# Mutating an antibody Fv against SepF

The target was the archaeal cell division protein SepF: MDLDLSDYEEVVENEPAEMYIRIAELNNLNDIPDLKKEIYNGNMLLVDISLIKQDKFNLDRAIKELKQVVEDTHGDIAGIGEDQIILAPMGVRINRSKIIGAKK

The starting Fv, numbered sequentially along each chain, was: VH: QVQLVQSGAEVKKPGSSVKVSCKASGGSLSIRLFSWVRQAPGQGLEWMGSIFALLGTINYAQKFQGRVTITADESTSTAYMELSSLRSEDTAVYYCARAPPLSLRHWGQGTLVTVSS VL: DIQMTQSPSSVSASVGDRVTITCRASQGSSTPANWYQQKPGKAPKLLIYATSLLQSGVPSRFSGSGSGTDFTLTISSLQPEDFATYYCQQFDGKFTFGQGTKVEIK

Co-folded model of the target and the binder:
């Protein structure tokens, strides 16, 4: 089921921004340099890890690499659900408390 | 494109203060680290301090602690650096610079401050 | 606090030469190094960020490498416009610059 936000997306893509949320799918360790580059440029990442999760050894190595770049840049990193992580640059914090849907 | 435009050159007497402005255009002041870096004639680059306006955090180089005040006015997209108790060795070009997290990508044109009797 | 020491302090070179400038941090970390070029009377210009990434608009003859405490900037074939002073820099809550390396005509 696709959400149709295409009208809004078309307008936004024609306007430059200071910070982007970049969407990525992490398939293997060769993807890591491109992800690091986004954080060093001051962008946020939303990364789908569902495919690499099956390879626990490489997943652990990838997460270690991403944690390091976040620590170096004084940013933040957190899991979202089962298959996604979000990375944030300096000055952006990921609040782990849900504003809606908190578990009792 | 982000552009940083600084206030003009100043001549000051020892013991006085100077306040240099840095206006940002084409980018937000608040969501990036803004830094002040000076360079005395014939010398290297010397970091003075930085402000992250969104978080309200300021970090000063130890050498300048107590003499430097860095502020930002988000409504005008302008950062300020004030250096008090000026001495002749404070004669330098003062730069503002804006970072993505670790690098200083955008620089102002520099403001010459001359401290002399 | 990190101190960064550049080597050499100056280089006398000819157009076409390969020039290598090194920068050593006083403490090891995973923090990357950045490199700047400065010409007289001008603000510094970012060349390399994150140790090895080329800033937009910077010619490919510039390259950076390193890890830990040791970083290098290499100019593979020096051009007339490359005569300038070069600075390395790291950030670890504070910005620390190397003392500079002046590249001048032999």
């Amino acid at each position: 089921m696709d959400l149709d936000l295409s009208d809004y997306e078309e307008v936004v893509e024609n306007e430059p921004a200071e910070m982007y949320i970049r969407i990525a799918e992490l398939n293997n360790l060769n993807d890591i340099p491109d992800l690091k580059k986004e954080i060093y440029n001051g962008n946020m990442l939303l990364v789908d890890i569902s495919l690499i999760k099956q390879d626990k050894f490489n997943l652990d190595r990838a997460i270690k690499e991403l944690k390091q770049v976040v620590e170096d840049t004084h940013g933040d990193i957190a899991g979202i659900g089962e298959d996604q992580i979000i990375l944030a640059p300096m000055g952006v914090r990921i609040n782990r408390s849900k504003i809606i849907g908190a578990k009792k | 494109q982000v552009q940083l435009v600084q206030s003009g050159a100043e001549v000051k007497k020892p013991g006085s203060s100077v306040k240099v402005s840095c206006k940002a255009s084409g980018g937000s002041l608040s969501i990036r680290l803004f830094s002040w870096v000076r360079q005395a004639p014939g010398q290297g680059l010397e970091w003075m301090g930085s402000i992250f306006a969104l978080l309200g955090t300021i970090n000063y180089a130890q050498k300048f602690q107590g003499r430097v005040t860095i502020t930002a006015d988000e409504s005008t997209s302008t950062a300020y650096m004030e250096l008090s108790s000026l001495r002749s060795e404070d004669t330098a070009v003062y730069y503002c610079a804006r970072a993505p997290p670790l690098s200083l990508r955008h620089w102002g044109q520099g403001t010459l401050v001359t401290v002399s009797s | 606090d990190i101190q960064m020491t550049q080597s050499p302090s100056s280089v006398s070179a000819s157009v076409g030469d390969r020039v290598t400038i090194t920068c050593r941090a006083s403490q090891g970390s995973s923090t990357p190094a950045n490199w700047y070029q400065q010409k007289p009377g001008k603000a510094p210009k970012l060349l390399i960020y994150a140790t090895s990434l080329l800033q937009s608009g910077v010619p490919s003859r510039f390259s950076g490498s390193g890890s830990g405490t040791d970083f290098t900037l290499t100019i593979s074939s020096l051009q007339p416009e490359d005569f300038a002073t070069y600075y390395c820099q790291q950030f670890d809550g504070k910005f620390t610059f190397g003392q500079g390396t002046k590249v001048e005509i032999k």

Nothing here was measured; all structures and outcomes are computed predictions.

## 1. VH S28D + VL F91L

The backbone of VH S28 hydrogen-bonded to target E18, and VL F91 rested against target M90. The modelled interface deteriorated sharply, leaving no reliable placement of the Fv. An acid beside a glutamate or the loss of an aromatic ring could have been responsible.

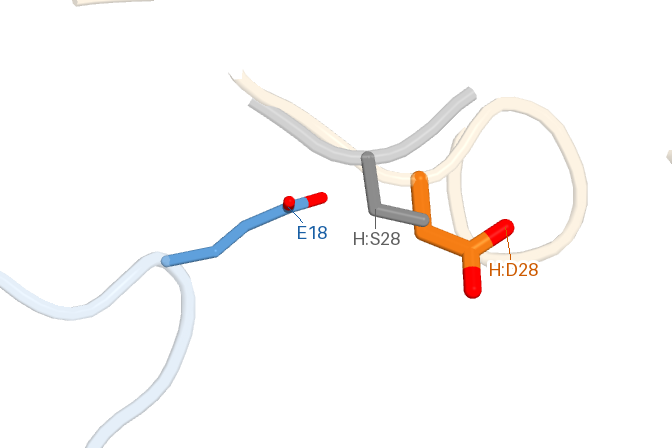
VH S28D near target E18, with the old side chain gray, the new one orange and the target blue. Throughout, dashed lines are the polar contacts of just the one model drawn; only those that persist from model to model count as bonds in the text.

## 2. VH P101L + VL T31R

In CDR-H3, VH P101 sat against target G42 and T73, while VL T31 grazed target D72. This variant was a far poorer predicted binder and could not be positioned with confidence. Branched leucine may have fitted badly in proline's place, though the arginine could also have interfered.

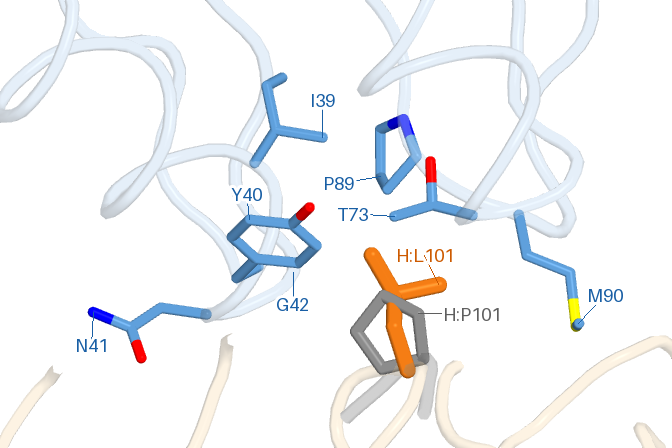
VH P101L among target I39 to G42, T73, P89 and M90.

## 3. VH G27D + VL Y49H

VH G27 only brushed target E18. The framework residue VL Y49 lay against target Y40 and N41, hydrogen-bonding to the latter. The modelled interaction got much weaker, with no trustworthy pose, so the starting design stayed. Charge repulsion and a smaller ring were both plausible causes.

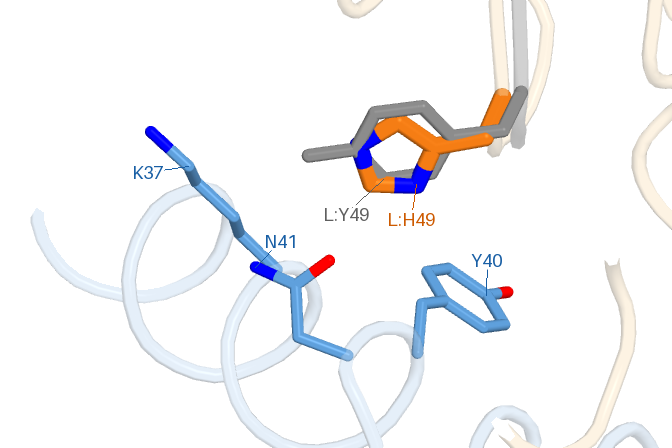
VL Y49H beside target K37, Y40 and N41.

## 4. VL S30T + VL L53F

VL S30 hydrogen-bonded to target Q68 and D72, and VL L53 leaned on target K37. The modelled interface improved, making this the best design so far. Threonine kept only the Q68 bond, while phenylalanine touched both K37 and Y40. Broader coverage of the target helix may have outweighed the lost bond.

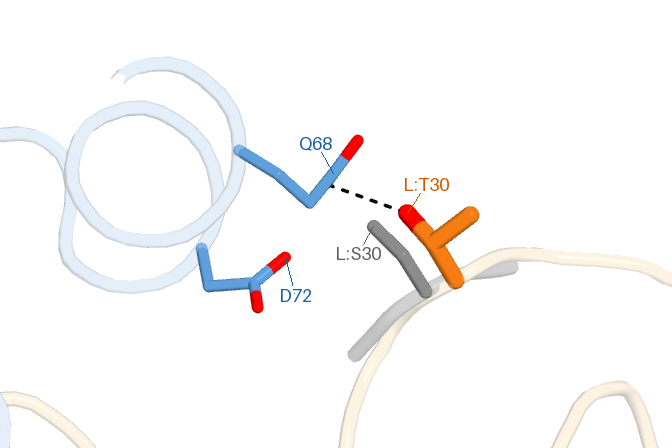
VL S30T next to target Q68 and D72.

## 5. VH L102Q + VL F91H

VH L102 contacted target Y40 and T73, and VL F91 lay against target H74 and M90. The result was a poorer predicted binder and was dropped. Glutamine turned to D72 and hydrogen-bonded to its backbone, while histidine scarcely reached H74. One polar bond apparently could not replace the nonpolar packing lost at both sites.

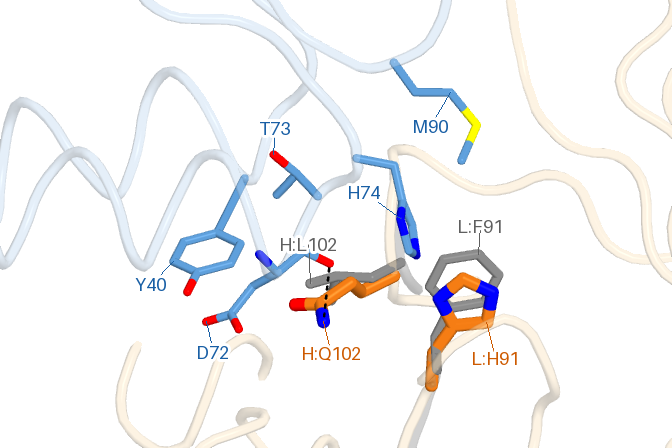
VH L102Q and VL F91H with target Y40, D72, T73, H74 and M90.

## 6. VH F52Q + VL Y49Q

VH F52 covered target M90 and G91, while VL Y49 engaged target Y40 and N41. The modelled interaction got weaker, and neither mutation was kept. VH Q52 merely skimmed G91, and VL Q49 gave up N41 for a bond to the Y40 backbone. Flexible amides probably made poor substitutes for broad, flat rings.

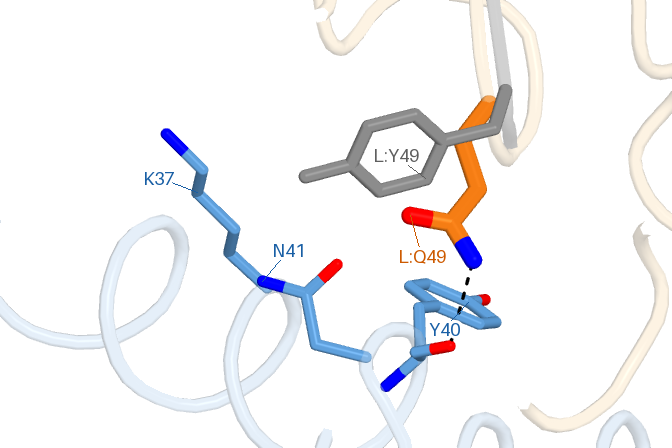
VL Y49Q alongside target K37, Y40 and N41.

## 7. VL T31R + VL F53T

VL T31 lay at the edge of target D72, and VL F53 spanned target K37 and Y40. The modelled interface deteriorated, so variant 4 stood. Arginine formed a salt bridge with D72, but threonine reached only K37, and VL Y49 lost its bond to target N41. The ion pair, possibly quite exposed, seemed not to offset these losses.

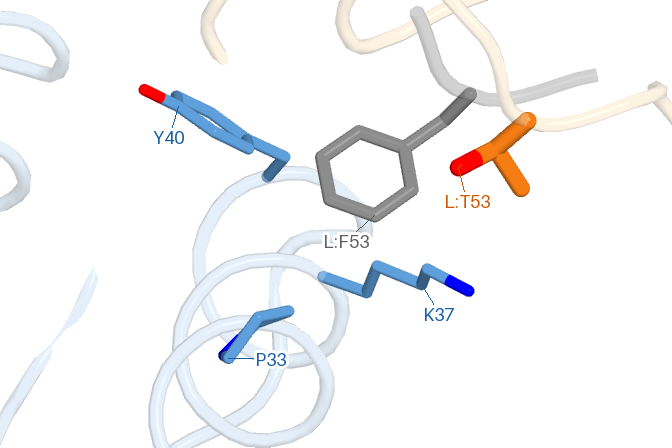
VL F53T facing target P33, K37 and Y40.

## 8. VH L33P + VH P100V

VH L33 touched target M90, and VH P100 touched target N41. This pair gave a better predicted binder and became the best design so far. Both new residues kept the same partners, VH L54 gained contact with target G91, and VL F53 left target Y40. Moving a proline from CDR-H3 to CDR-H1 may have settled the loops, but the contacts alone did not explain the gain.

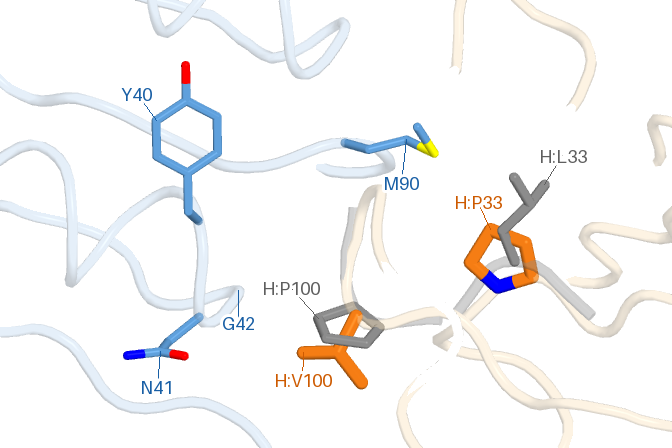
VH P100V and VH L33P with target Y40, N41, G42 and M90.

## 9. VH I31H + VH V100L

VH I31 rested on target E18, and VH V100 on target N41. The modelled interaction weakened, and the variant was discarded. Histidine hardly met E18, leucine still touched N41, and VH L54 slipped off target G91. Isoleucine may have suited the glutamate's aliphatic stem better, or the longer leucine may have shifted the fit.

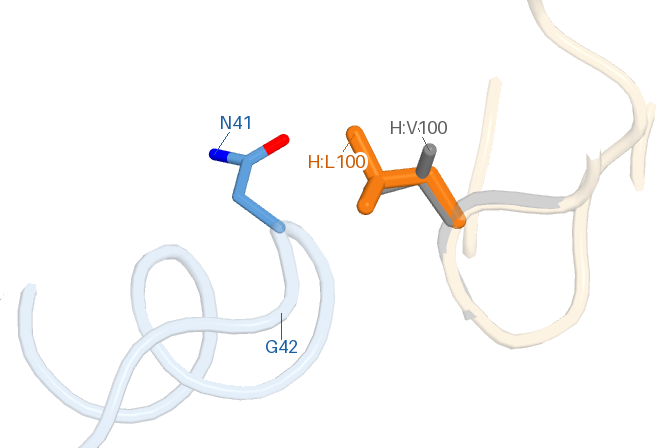
VH V100L beside target N41 and G42.

## 10. VH S28D + VH L54E

VH S28 bonded to target E18 through its backbone, and VH L54 lay over target G91. The modelled interface deteriorated, leaving variant 8 in place. Aspartate preserved the backbone bond, but glutamate all but lost G91. Contacts also shifted around target Q68 and D72. Repulsion from E18 and charge at a nonpolar contact were both likely costs.

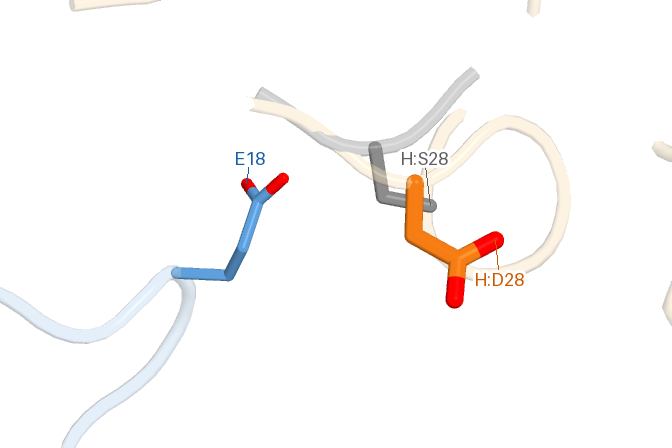
VH S28D next to target E18.

## 11. VH R105I + VL A50V

VH R105 hydrogen-bonded to target N41, and VL A50 sat against target Y40. The variant was a much poorer predicted binder and was rejected. Isoleucine made no lasting contact; valine still met Y40, but neighbouring VL Y49 no longer packed there. Losing a hydrogen-bond donor and crowding the tyrosine could each have disturbed this central patch.

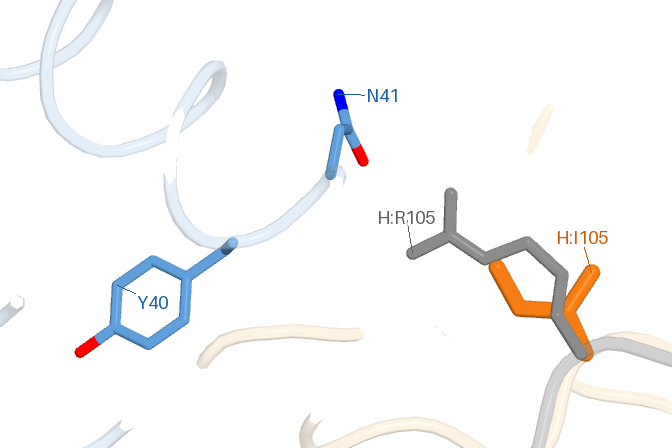
VH R105I near target Y40 and N41.

## 12. VH L102V + VL T31H

VH L102 now touched target Y40, D72 and T73, whereas VL T31 barely reached D72. The modelled interaction got stronger, and this became the best design so far. Valine held Y40 and T73 but released D72, which hydrogen-bonded to the histidine. The mutations may have been complementary, giving the carboxylate a polar partner while preserving nonpolar packing.

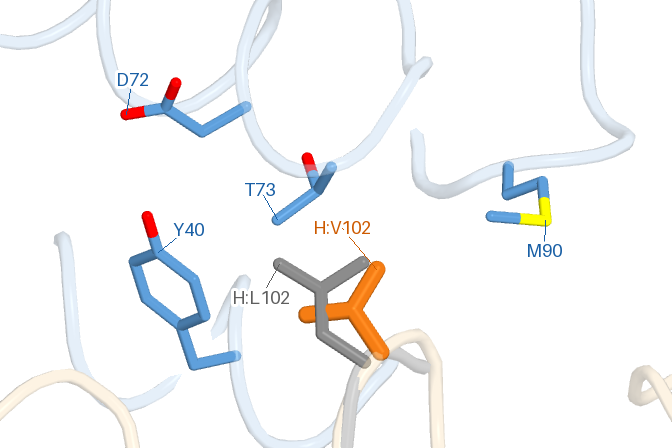
VH L102V among target Y40, D72, T73 and M90.

## 13. VH P101Q + VL P32L

Both prolines contacted target Y40, with VH P101 also on target T73 and VL P32 on target D72. The modelled interface deteriorated, and both were retained. Glutamine additionally reached target G42, P89 and the M90 backbone, and leucine kept its partners. However, VL H31 lost its D72 bond, and VH V102 and VH R105 lost contacts with Y40, suggesting displaced loops.

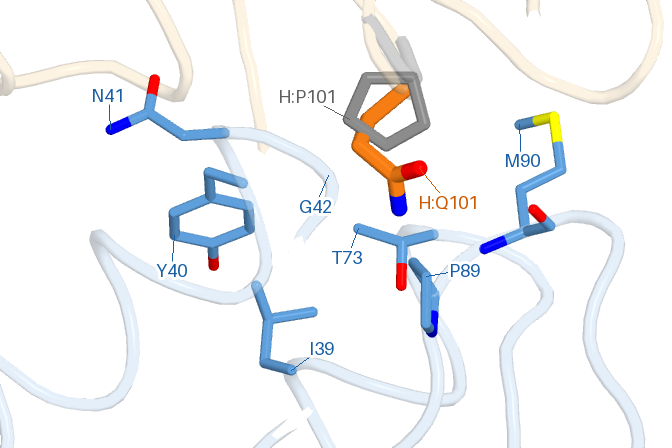
VH P101Q with target I39 to G42, T73, P89 and M90.

## 14. VH F34I + VL F91Y

VH F34 had no persistent target contact, while VL F91 rested on target H74 and M90. The modelled interaction was essentially unchanged, so variant 12 stayed. Isoleucine remained clear of the target and tyrosine kept both partners, suggesting that the ring mattered more than an added hydroxyl.

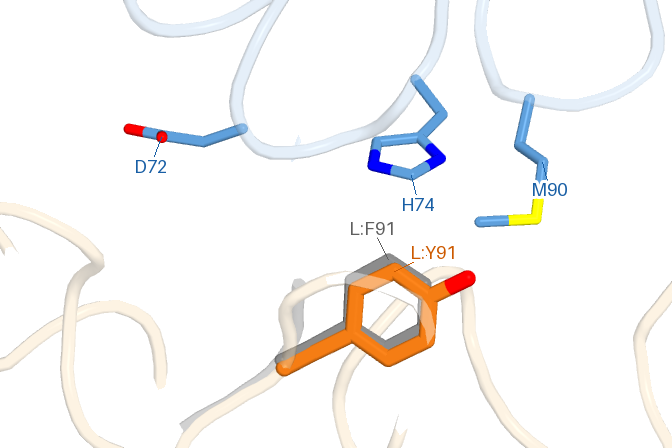
VL F91Y near target D72, H74 and M90.

## 15. VH P101Q + VL T30S

VH P101 lay against target Y40 and T73, and VL T30 by now had no stable contact. The variant was a comparable predicted binder and was not adopted. Glutamine hydrogen-bonded to the backbones of target I39 and M90, but VH R105 lost its bond to the Y40 backbone; serine grazed target Q68 and D72. Glutamine thus seemed tolerable, casting suspicion on VL P32L in variant 13.

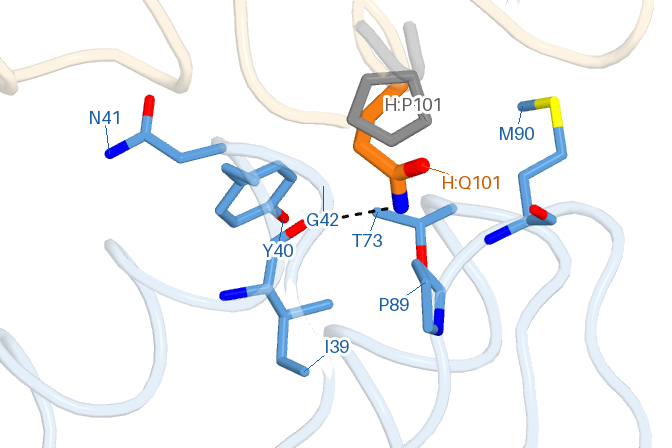
VH P101Q surrounded by target I39 to G42, T73, P89 and M90.

## 16. VL A33V + VL F91Y

VL A33 made no steady contact, and VL F91 touched target H74 and M90. The modelled interface held about level, and the best design so far was kept. Valine stayed off the target, while tyrosine again reproduced phenylalanine's contacts, consistent with either ring serving here.

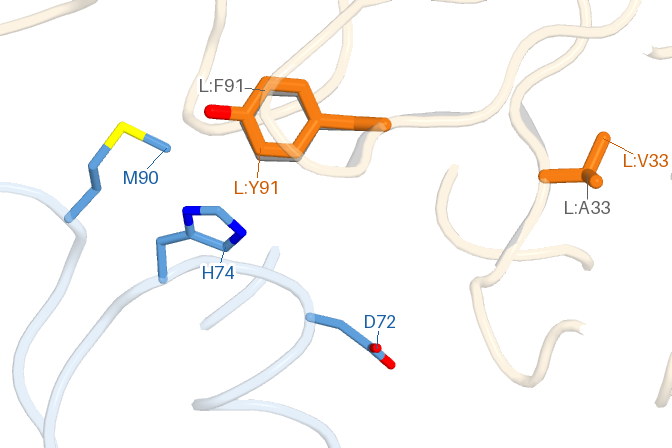
VL F91Y and VL A33V with target D72, H74 and M90.

## 17. VH G27H + VH R32H

VH G27 skirted target E18, while VH R32 hydrogen-bonded to the backbones of target E18 and G42. The modelled interaction got weaker, and the pair was set aside. VH H27 gained a bond to E18, but VH H32 lost both backbone bonds. Histidine probably lacked the reach to bridge the two target loops.

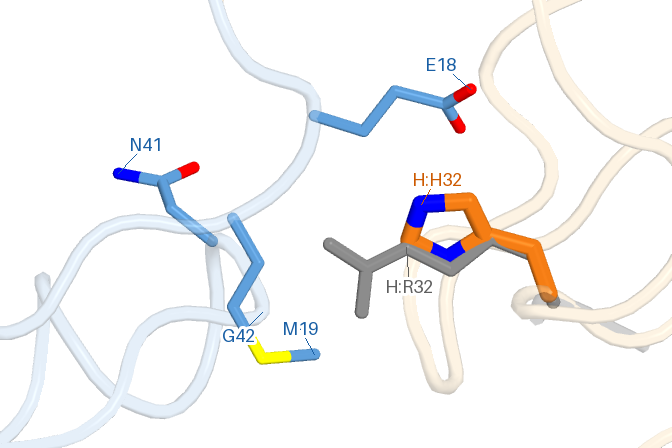
VH R32H near target E18, M19, N41 and G42.

## What SepF wants from a binder

The best design overall was variant 12, a far better predicted binder than the start, with a confidently modelled interface. It carried VH L33P + P100V + L102V and VL S30T + T31H + L53F: VH: QVQLVQSGAEVKKPGSSVKVSCKASGGSLSIRPFSWVRQAPGQGLEWMGSIFALLGTINYAQKFQGRVTITADESTSTAYMELSSLRSEDTAVYYCARAVPVSLRHWGQGTLVTVSS VL: DIQMTQSPSSVSASVGDRVTITCRASQGSTHPANWYQQKPGKAPKLLIYATSFLQSGVPSRFSGSGSGTDFTLTISSLQPEDFATYYCQQFDGKFTFGQGTKVEIK

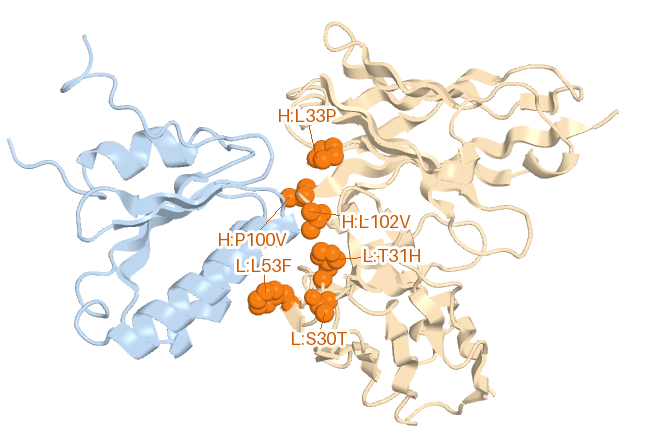
The final complex, with the target pale blue, the binder pale orange and side chains that differ from the start as orange spheres.

Mutations always came in pairs, so individual preferences remained inferences. Around target Y40, N41 and T73, the predictions favored compact nonpolar residues (VH V100, P101 and V102; VL P32 and A50), with VL Y49 and VH R105 supplying hydrogen bonds. They also favored aromatic rings at VL 53 against the helix bearing target K37, and at VH 52 and VL 91 against target M90, with VH L54 and L55 covering target G91.

At the acidic sites, the favored arrangement placed VL H31 on target D72, and VH R32 and R98 on the backbone and carboxylate of target E18. The predictions argued against adding acids near E18 or G91, shortening VH R32 or R105, and trading rings or nonpolar packing for an extra polar bond.